Variants of a minibinder against a DNA-deoxyinosine glycosylase

The target is DNA-deoxyinosine glycosylase from Bacteroidales.

Target sequence: MASVHKQSFPPIEDGHLEILILGSLPGDESIRRGQYYAHPRNRFWPLMAKLLGKPLPDDYAERTEMLLSAHIGLWDVAHSAIRKGSADIQICDEEPNDIRSLIERNPRLHTIAFNGKKAEAMFRKHFPEILAIRCLLMPSTSPANAGKTLDLLVKDWNRIFSL

Starting binder sequence: NKILELLEMLIKLLEKLEKKNKKYKKDIKELIKIIKEVIKSVKKGDYKKILKLLERMLRIGKRVRDKDVFNIVILARRAIYKILDIAAKQ

Predicted structure:
């Protein structure tokens, strides 16, 4: 088990976001492929397709376009961190992404949804001053969250569209 | 009108902050002026001017590093976008 310095990806955003989904830090498979939520058992992409009422695209660029067409962006709270293993609970010494600048670039942004408790905890730690945007904690789409089926995730995650 | 009431409340909050915030006093004064002119422009239906006022407000928001001003700008921009979206549907 080695501690590895990890970096997150650039945000998926276009200046027109209404909803931002934040993870904590990319997992190992996502880093290897350079793609958000790339682990085959992560429910994120099937979940997004189901929430949006669309067939799940096979192509990553089409997946990201599906989100942007719905004014949904992606990022992680940590720009870089040290992780022992692949679990979120092993993340330490994080340096945050400039989420304030992303909020400023996307003036229609009104909701941040956290994919899991670690993302929320990191956001509250590093951005306590951001108070005027609605923040929702969502159950993690990670396969490690074994107690949530896709249908249960849909039920919880649908709240990102409720104002 | 709840959107205009929100903008008026944000003006009052900014007026309190202007008295206390020496570092960003000029920026806060300009924000107050912008929001007052937005309210006036809504009453006239001058949505082109509202767009220009929004752009100025967003530029000021980028340079102000005060958390209360930052959150007020977020609330104000959301209110202004609601006004513009309603107008676009008319």
């Amino acid at each position: 088990m080695a501690s590895v310095h990890k970096q997150s990806f650039p945000p998926i955003e276009d200046g027109h976001l209404e909803i931002l989904i934040l993870g904590s830090l990319p997992g190992d498979e996502s880093i290897r492929r350079g793609q958000y939520y790339a682990h085959p058992r992560n429910r994120f992409w099937p979940l997004m397709a189901k929430l949006l009422g669309k067939p799940l695209p096979d192509d990553y660029a089409e997946r990201t376009e599906m989100l942007l067409s719905a004014h949904i962006g992606l990022w992680d709270v940590a720009h870089s961190a040290i992780r022992k293993g692949s679990a979120d609970i092993q993340i330490c010494d994080e340096e945050p992404n400039d989420i304030r600048s992303l909020i400023e670039r996307n003036p229609r942004l009104h909701t941040i949804a956290f994919n899991g408790k670690k993302a929320e905890a990191m956001f509250r730690k590093h951005f306590p001053e951001i108070l005027a945007i609605r923040c929702l904690l969502m159950p993690s789409t990670s396969p490690a969250n074994a107690g949530k089926t896709l249908d249960l995730l849909v039920k919880d995650w649908n709240r990102i569209f409720s104002l | 009108n709840k959107i205009l009431e929100l903008l008026e409340m944000l003006i009052k909050l900014l007026e309190k902050l202007e008295k206390k915030n020496k570092k960003y006093k000029k920026d806060i004064k300009e924000l107050i002026k912008i929001i007052k002119e937005v309210i006036k422009s809504v009453k006239k239906g001058d949505y082109k001017k509202i767009l220009k006022l929004l752009e100025r407000m967003l530029r000021i928001g980028k340079r102000v590093r005060d958390k209360d001003v930052f959150n007020i700008v977020i609330l104000a921009r959301r209110a202004i976008y609601k006004i513009l979206d309603i107008a676009a549907k008319q």

All structures and binding effects described here are predicted by computation, not measured.

(1) The first candidate applies F70->Y + R77->E to the starting binder, the initial reference. Both sites are in helix 4, where F70 rests against target R100 and I130, and R77 hydrogen-bonds to the target backbone at I103, N106 and P107. The candidate is predicted to bind far more weakly, and no reliable complex emerges. Glutamate cannot donate arginine's hydrogen bonds, a plausible cause, although the tyrosine may contribute.

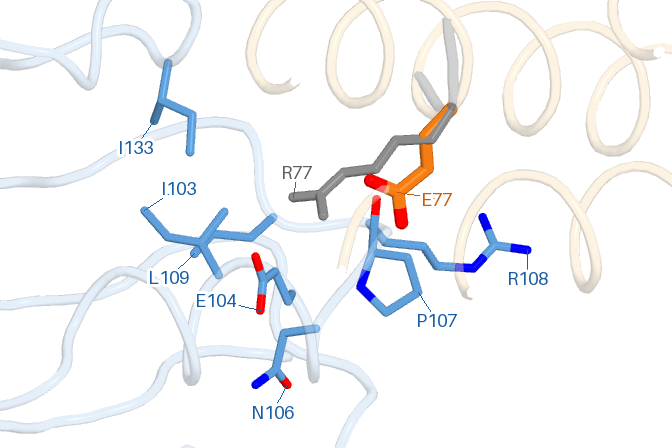
R77->E overlaid on the reference pose, with the old side chain gray, the new one orange, and target residues including I103, N106 and P107 blue. Here and below, any dashes link polar atoms that lie close in one sampled model; the text counts only contacts that most of the models share.

(2) K67->Y + D85->E changes opposite ends of helix 4, where K67 contacts target E129 and D85 forms a salt bridge with target R108. This candidate is far inferior by the score. Its placement on the target is uncertain. Glutamate keeps the charge, so its extra length or the new aromatic ring may be responsible.

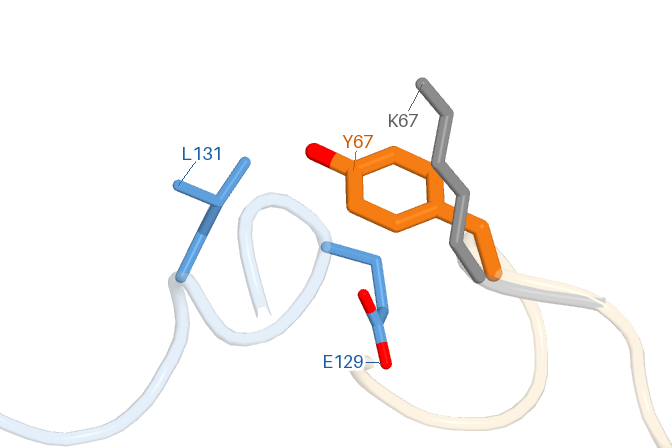
K67->Y beside target E129 and L131.

(3) V42->A + K67->Y combines a helix 2 site that has no stable target contact with the lysine next to target E129. The result is expected to be a stronger binder and becomes the reference. Binder Y67 still meets target E129, and binder R77 gains a hydrogen bond to the backbone of target L109. Neither mutation can be credited alone, but tolerance of tyrosine here suggests that candidate 2 suffers from D85->E or from that pairing.

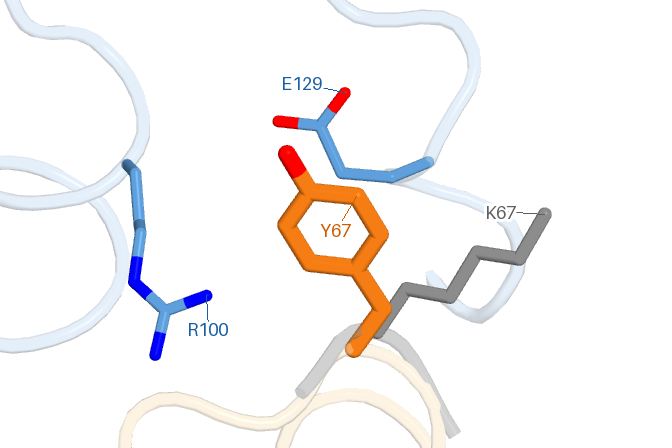
K67->Y with target R100 and E129.

(4) In L51->E + R65->K, the helix 3 leucine makes no lasting target contact, while the loop arginine lies near the similarly charged target R100. Tighter binding is predicted, and both mutations join the reference. Neither new side chain contacts the target steadily. Lysine is still positive but may ease repulsion by staying clear of target R100; an indirect effect of binder E51 is also possible.

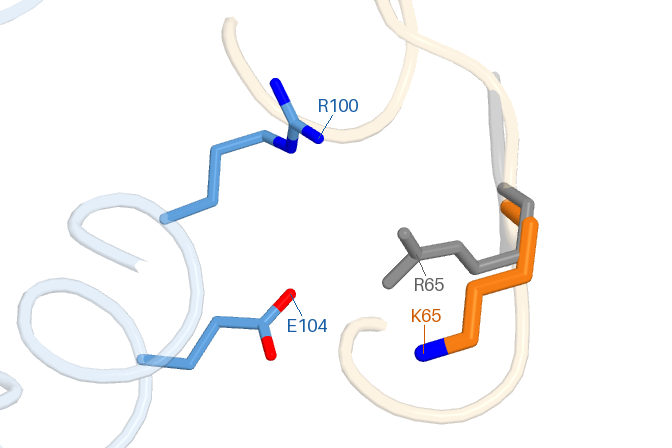
R65->K with target R100 and E104.

(5) K62->R + F70->Y alters a helix 3 lysine touching target E104 and the phenylalanine now seated among target R100, I103, E104 and I130. By the score, the candidate is inferior. Binder R62 adds a salt bridge to target E104, but binder Y70 trades target I103 and E104 for E129. Binder R78 gains contacts with target R108 and L109, while binder L58, I74 and R77 lose target P107, I133 and N106, respectively. The added hydroxyl may push the ring out of a partly nonpolar site.

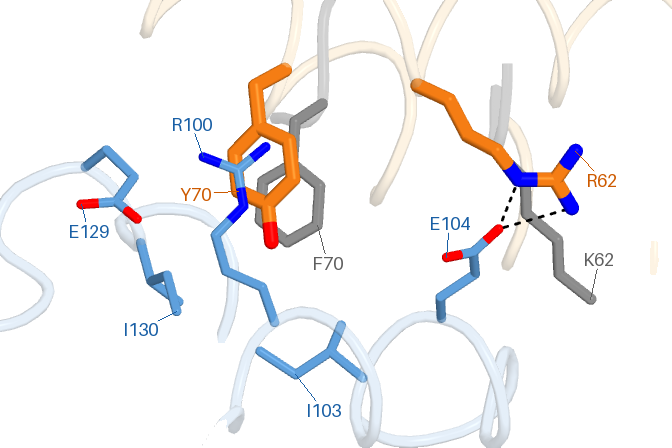
K62->R + F70->Y among target R100, I103, E104, E129 and I130.

(6) Y67->K + R77->W replaces the tyrosine lying against target R100 and E129 and the arginine bonded to the target backbone at I103, N106, P107 and L109. A much weaker binder is expected. No dependable pose is found, perhaps because a rigid indole cannot reproduce arginine's spread of hydrogen bonds.

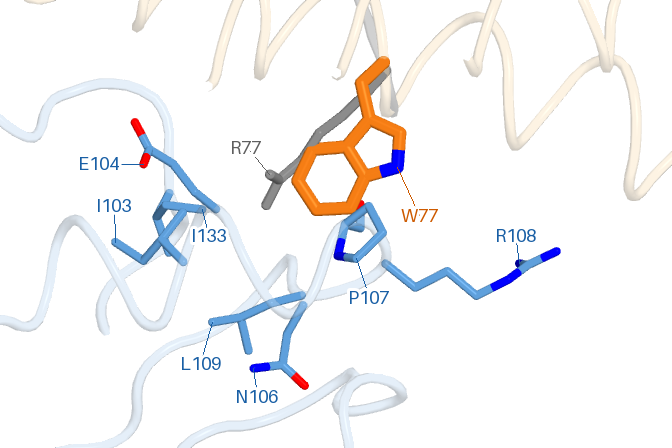
R77->W overlaid on the reference pose, near target I103, N106, P107 and L109.

(7) K62->R + R77->N changes the lysine beside target E104 and the arginine that engages the target backbone from I103 to L109. The candidate is predicted to bind much more weakly. Its contacts are unresolved. Asparagine can donate hydrogen bonds, but is probably too short to reach the same carbonyls.

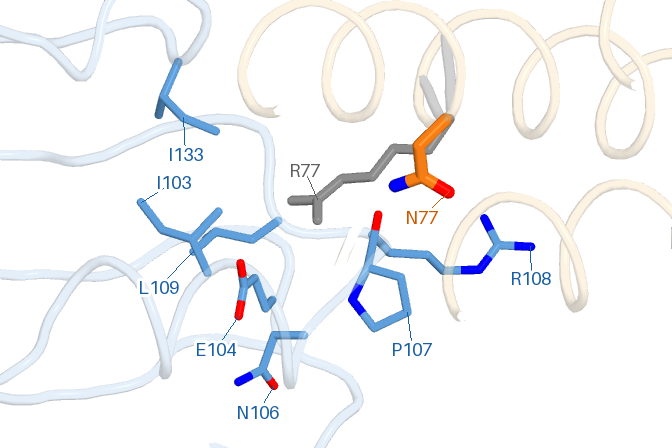
R77->N superposed on the reference, with target I103, N106, P107 and L109.

(8) Y67->Q + Y81->Q exchanges two helix 4 tyrosines, the first contacting target R100 and E129, the second target P107 and R108. The score places this candidate far below the reference, and the complex is poorly defined. Loss of the ring against the target proline is a reasonable explanation, though the mutations are not separated.

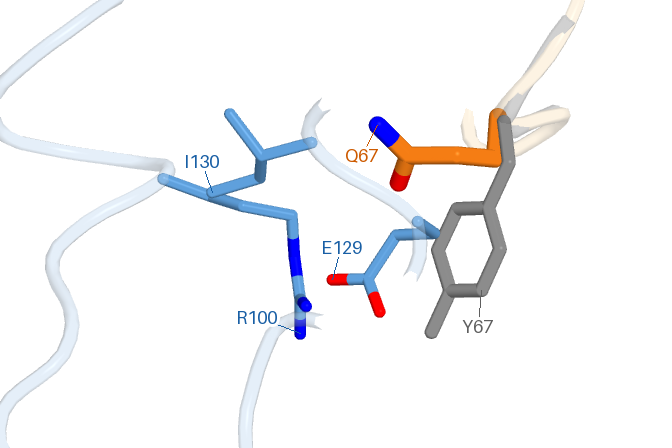
Y67->Q overlaid on the reference pose, beside target R100, E129 and I130.

(9) The next candidate carries N71->W + Y81->W. In helix 4, N71 hydrogen-bonds to the target backbone at E129, L131 and A132, while Y81 covers target P107 and R108. Predicted binding is far weaker, with no trustworthy pose. Tryptophan probably cannot fit where the small amide meets the backbone, and the larger ring at binder position 81 may also interfere.

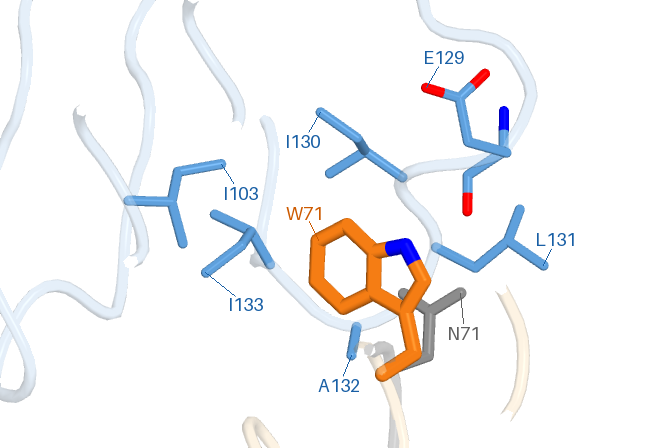
N71->W superposed on the reference, with target E129, L131 and A132.

(10) I74->L + R77->K makes conservative changes to the helix 4 isoleucine nestled against target I103, A132 and I133 and to the arginine bonded to the backbone around target P107. This candidate is expected to be a far weaker binder. Its interface cannot be assigned reliably. Positive charge alone may not replace the branched guanidinium group, and leucine's different shape could add to the cost.

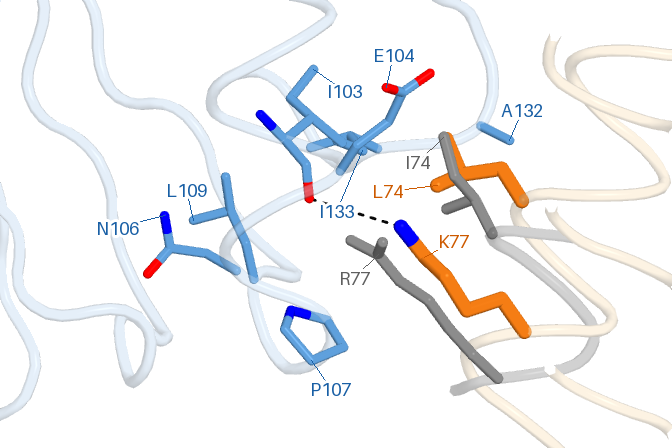
I74->L + R77->K near target I103, N106, P107, A132 and I133.

(11) Y67->K alone restores the starting residue in place of the tyrosine touching target R100 and E129. The candidate is superior by the score and becomes the reference. Binder K67 contacts target E129, and binder R77 regains packing against target I103. Lysine plausibly suits its acidic neighbor better, although no salt bridge is modelled. The gain in candidate 3 may therefore stem from V42->A, but the background differs and direct contacts offer no explanation.

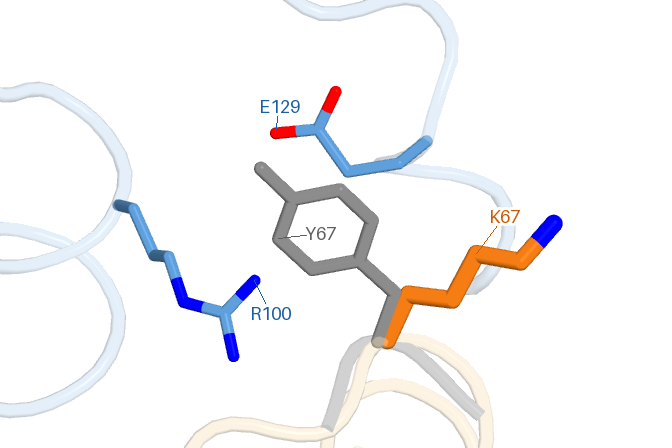
Y67->K beside target R100 and E129.

(12) K62->R + F70->A alters the lysine touching target E104 and the ring lying among target R100, I103, E104 and I130. Much weaker binding is predicted, and the binder has no well-defined placement. Because K62->R also occurs in the less impaired candidate 5, removal of the aromatic packing is the likelier cause.

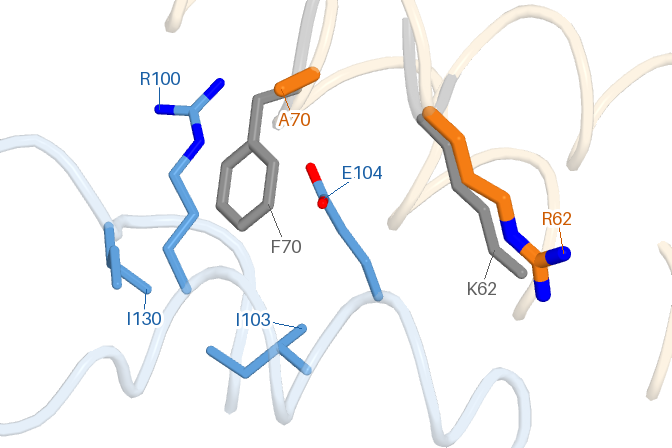
K62->R + F70->A overlaid on the reference pose, with target R100, I103, E104 and I130.

(13) V64->D + I74->F changes a loop valine that grazes target R100 and the isoleucine against target I103, A132 and I133. The result is far inferior by the score. Binder D64 makes a backbone hydrogen bond with target R100 and binder F74 keeps the isoleucine's partners, but binder L58 loses target P107. These small shifts do not readily explain so large a drop; crowding by the ring or an unfavorable setting for the aspartate is possible.

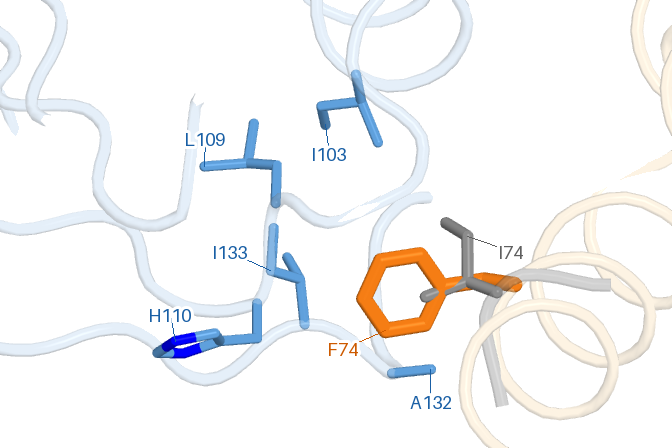
I74->F against target I103, A132 and I133.

(14) F70->H + R77->L replaces the phenylalanine contacting target R100, I103, E104 and I130 and the arginine bonded to the backbone around target P107. The candidate is expected to be a much weaker binder, and its pose is uncertain. Both changes could contribute, since leucine has no side-chain hydrogen-bond donor and histidine is smaller and more polar than phenylalanine.

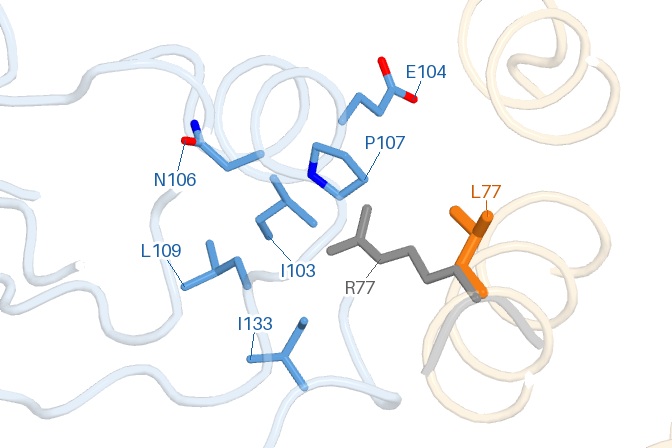
R77->L superposed on the reference, near target I103, N106, P107 and L109.

(15) R77->K + D85->A changes the same backbone-binding arginine and the aspartate paired with target R108. By the score, this candidate is greatly inferior. No credible complex is obtained. Alanine cannot form the salt bridge, and the similar result for candidate 10 suggests that lysine is a poor substitute at binder position 77.

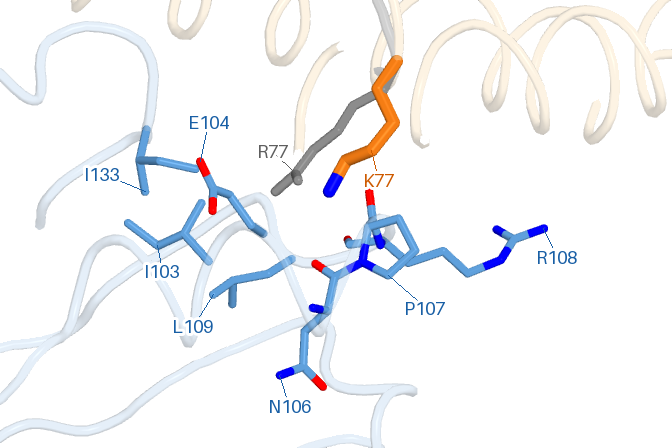
R77->K overlaid on the reference pose, with target I103, N106, P107, R108 and L109.

(16) In K65->E + R77->V, the loop lysine only brushes target R100, whereas the arginine bonds to the target backbone at I103, N106, P107 and L109. The candidate is predicted to bind far more weakly. Its contacts remain undetermined, but any attraction between glutamate and target R100 is probably outweighed by valine's inability to supply those hydrogen bonds.

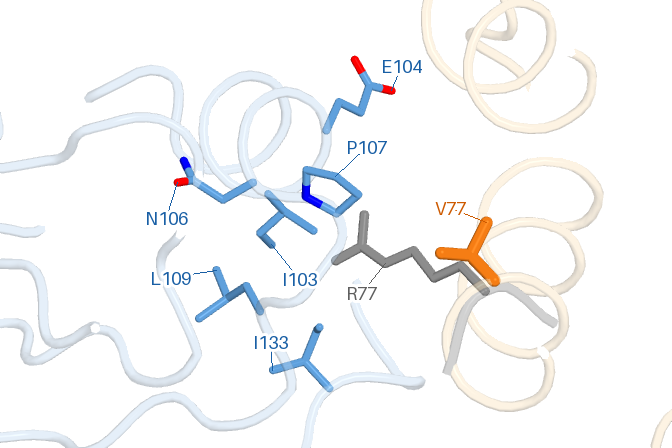
R77->V superposed on the reference, beside target I103, N106, P107 and L109.

(17) N71->Y replaces only the asparagine hydrogen-bonded to the target backbone at E129, L131 and A132. A far weaker binder is expected, and no reliable pose results. Here the effect belongs to a single mutation. Together with candidate 9, it suggests that this target loop accommodates a compact amide but not a bulky ring.

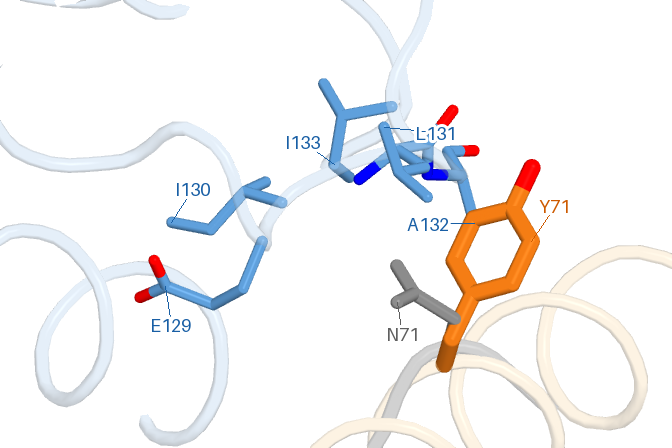
N71->Y overlaid on the reference pose, near target E129, L131 and A132.

The best design overall is candidate 11, which differs from the start by V42->A + L51->E + R65->K and is predicted to bind far more tightly than the starting binder.

Final binder sequence: NKILELLEMLIKLLEKLEKKNKKYKKDIKELIKIIKEVIKSAKKGDYKKIEKLLERMLRIGKRVKDKDVFNIVILARRAIYKILDIAAKQ

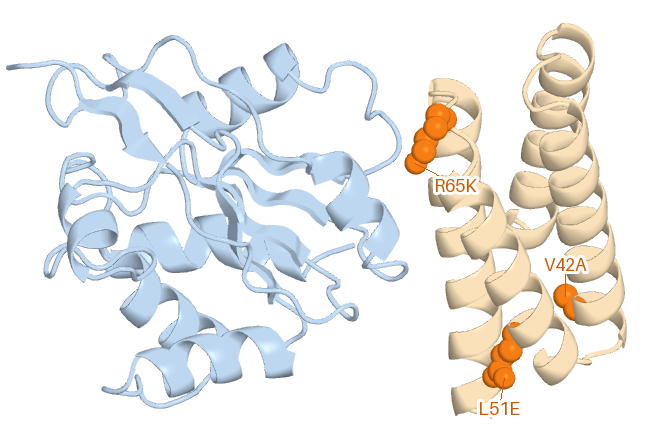
The final complex, with the target pale blue, the binder pale orange, and side chains that differ from the start as orange spheres.

The predictions favor a binder whose helix 4 offers hydrogen bonds to the target backbone on either side of a nonpolar patch. Binder N71 engages target E129, L131 and A132, and binder R77 engages target I103, N106, P107 and L109. Every candidate lacking that arginine is far inferior, although each carries a second mutation. Between these sites, binder F70 and I74 cover target I103, I130, A132 and I133, where an unsubstituted phenyl ring and a beta-branched aliphatic side chain appear preferred.

At the edges, the predictions favor lysine over tyrosine at binder position 67, beside target E129. With less certainty, they favor binder Y81 against target P107 and binder D85 paired with target R108. They argue against bulky aromatics at binder position 71, replacement of binder R77, changes to the size or polarity of binder F70 and I74, and possibly an arginine at binder position 65 close to target R100.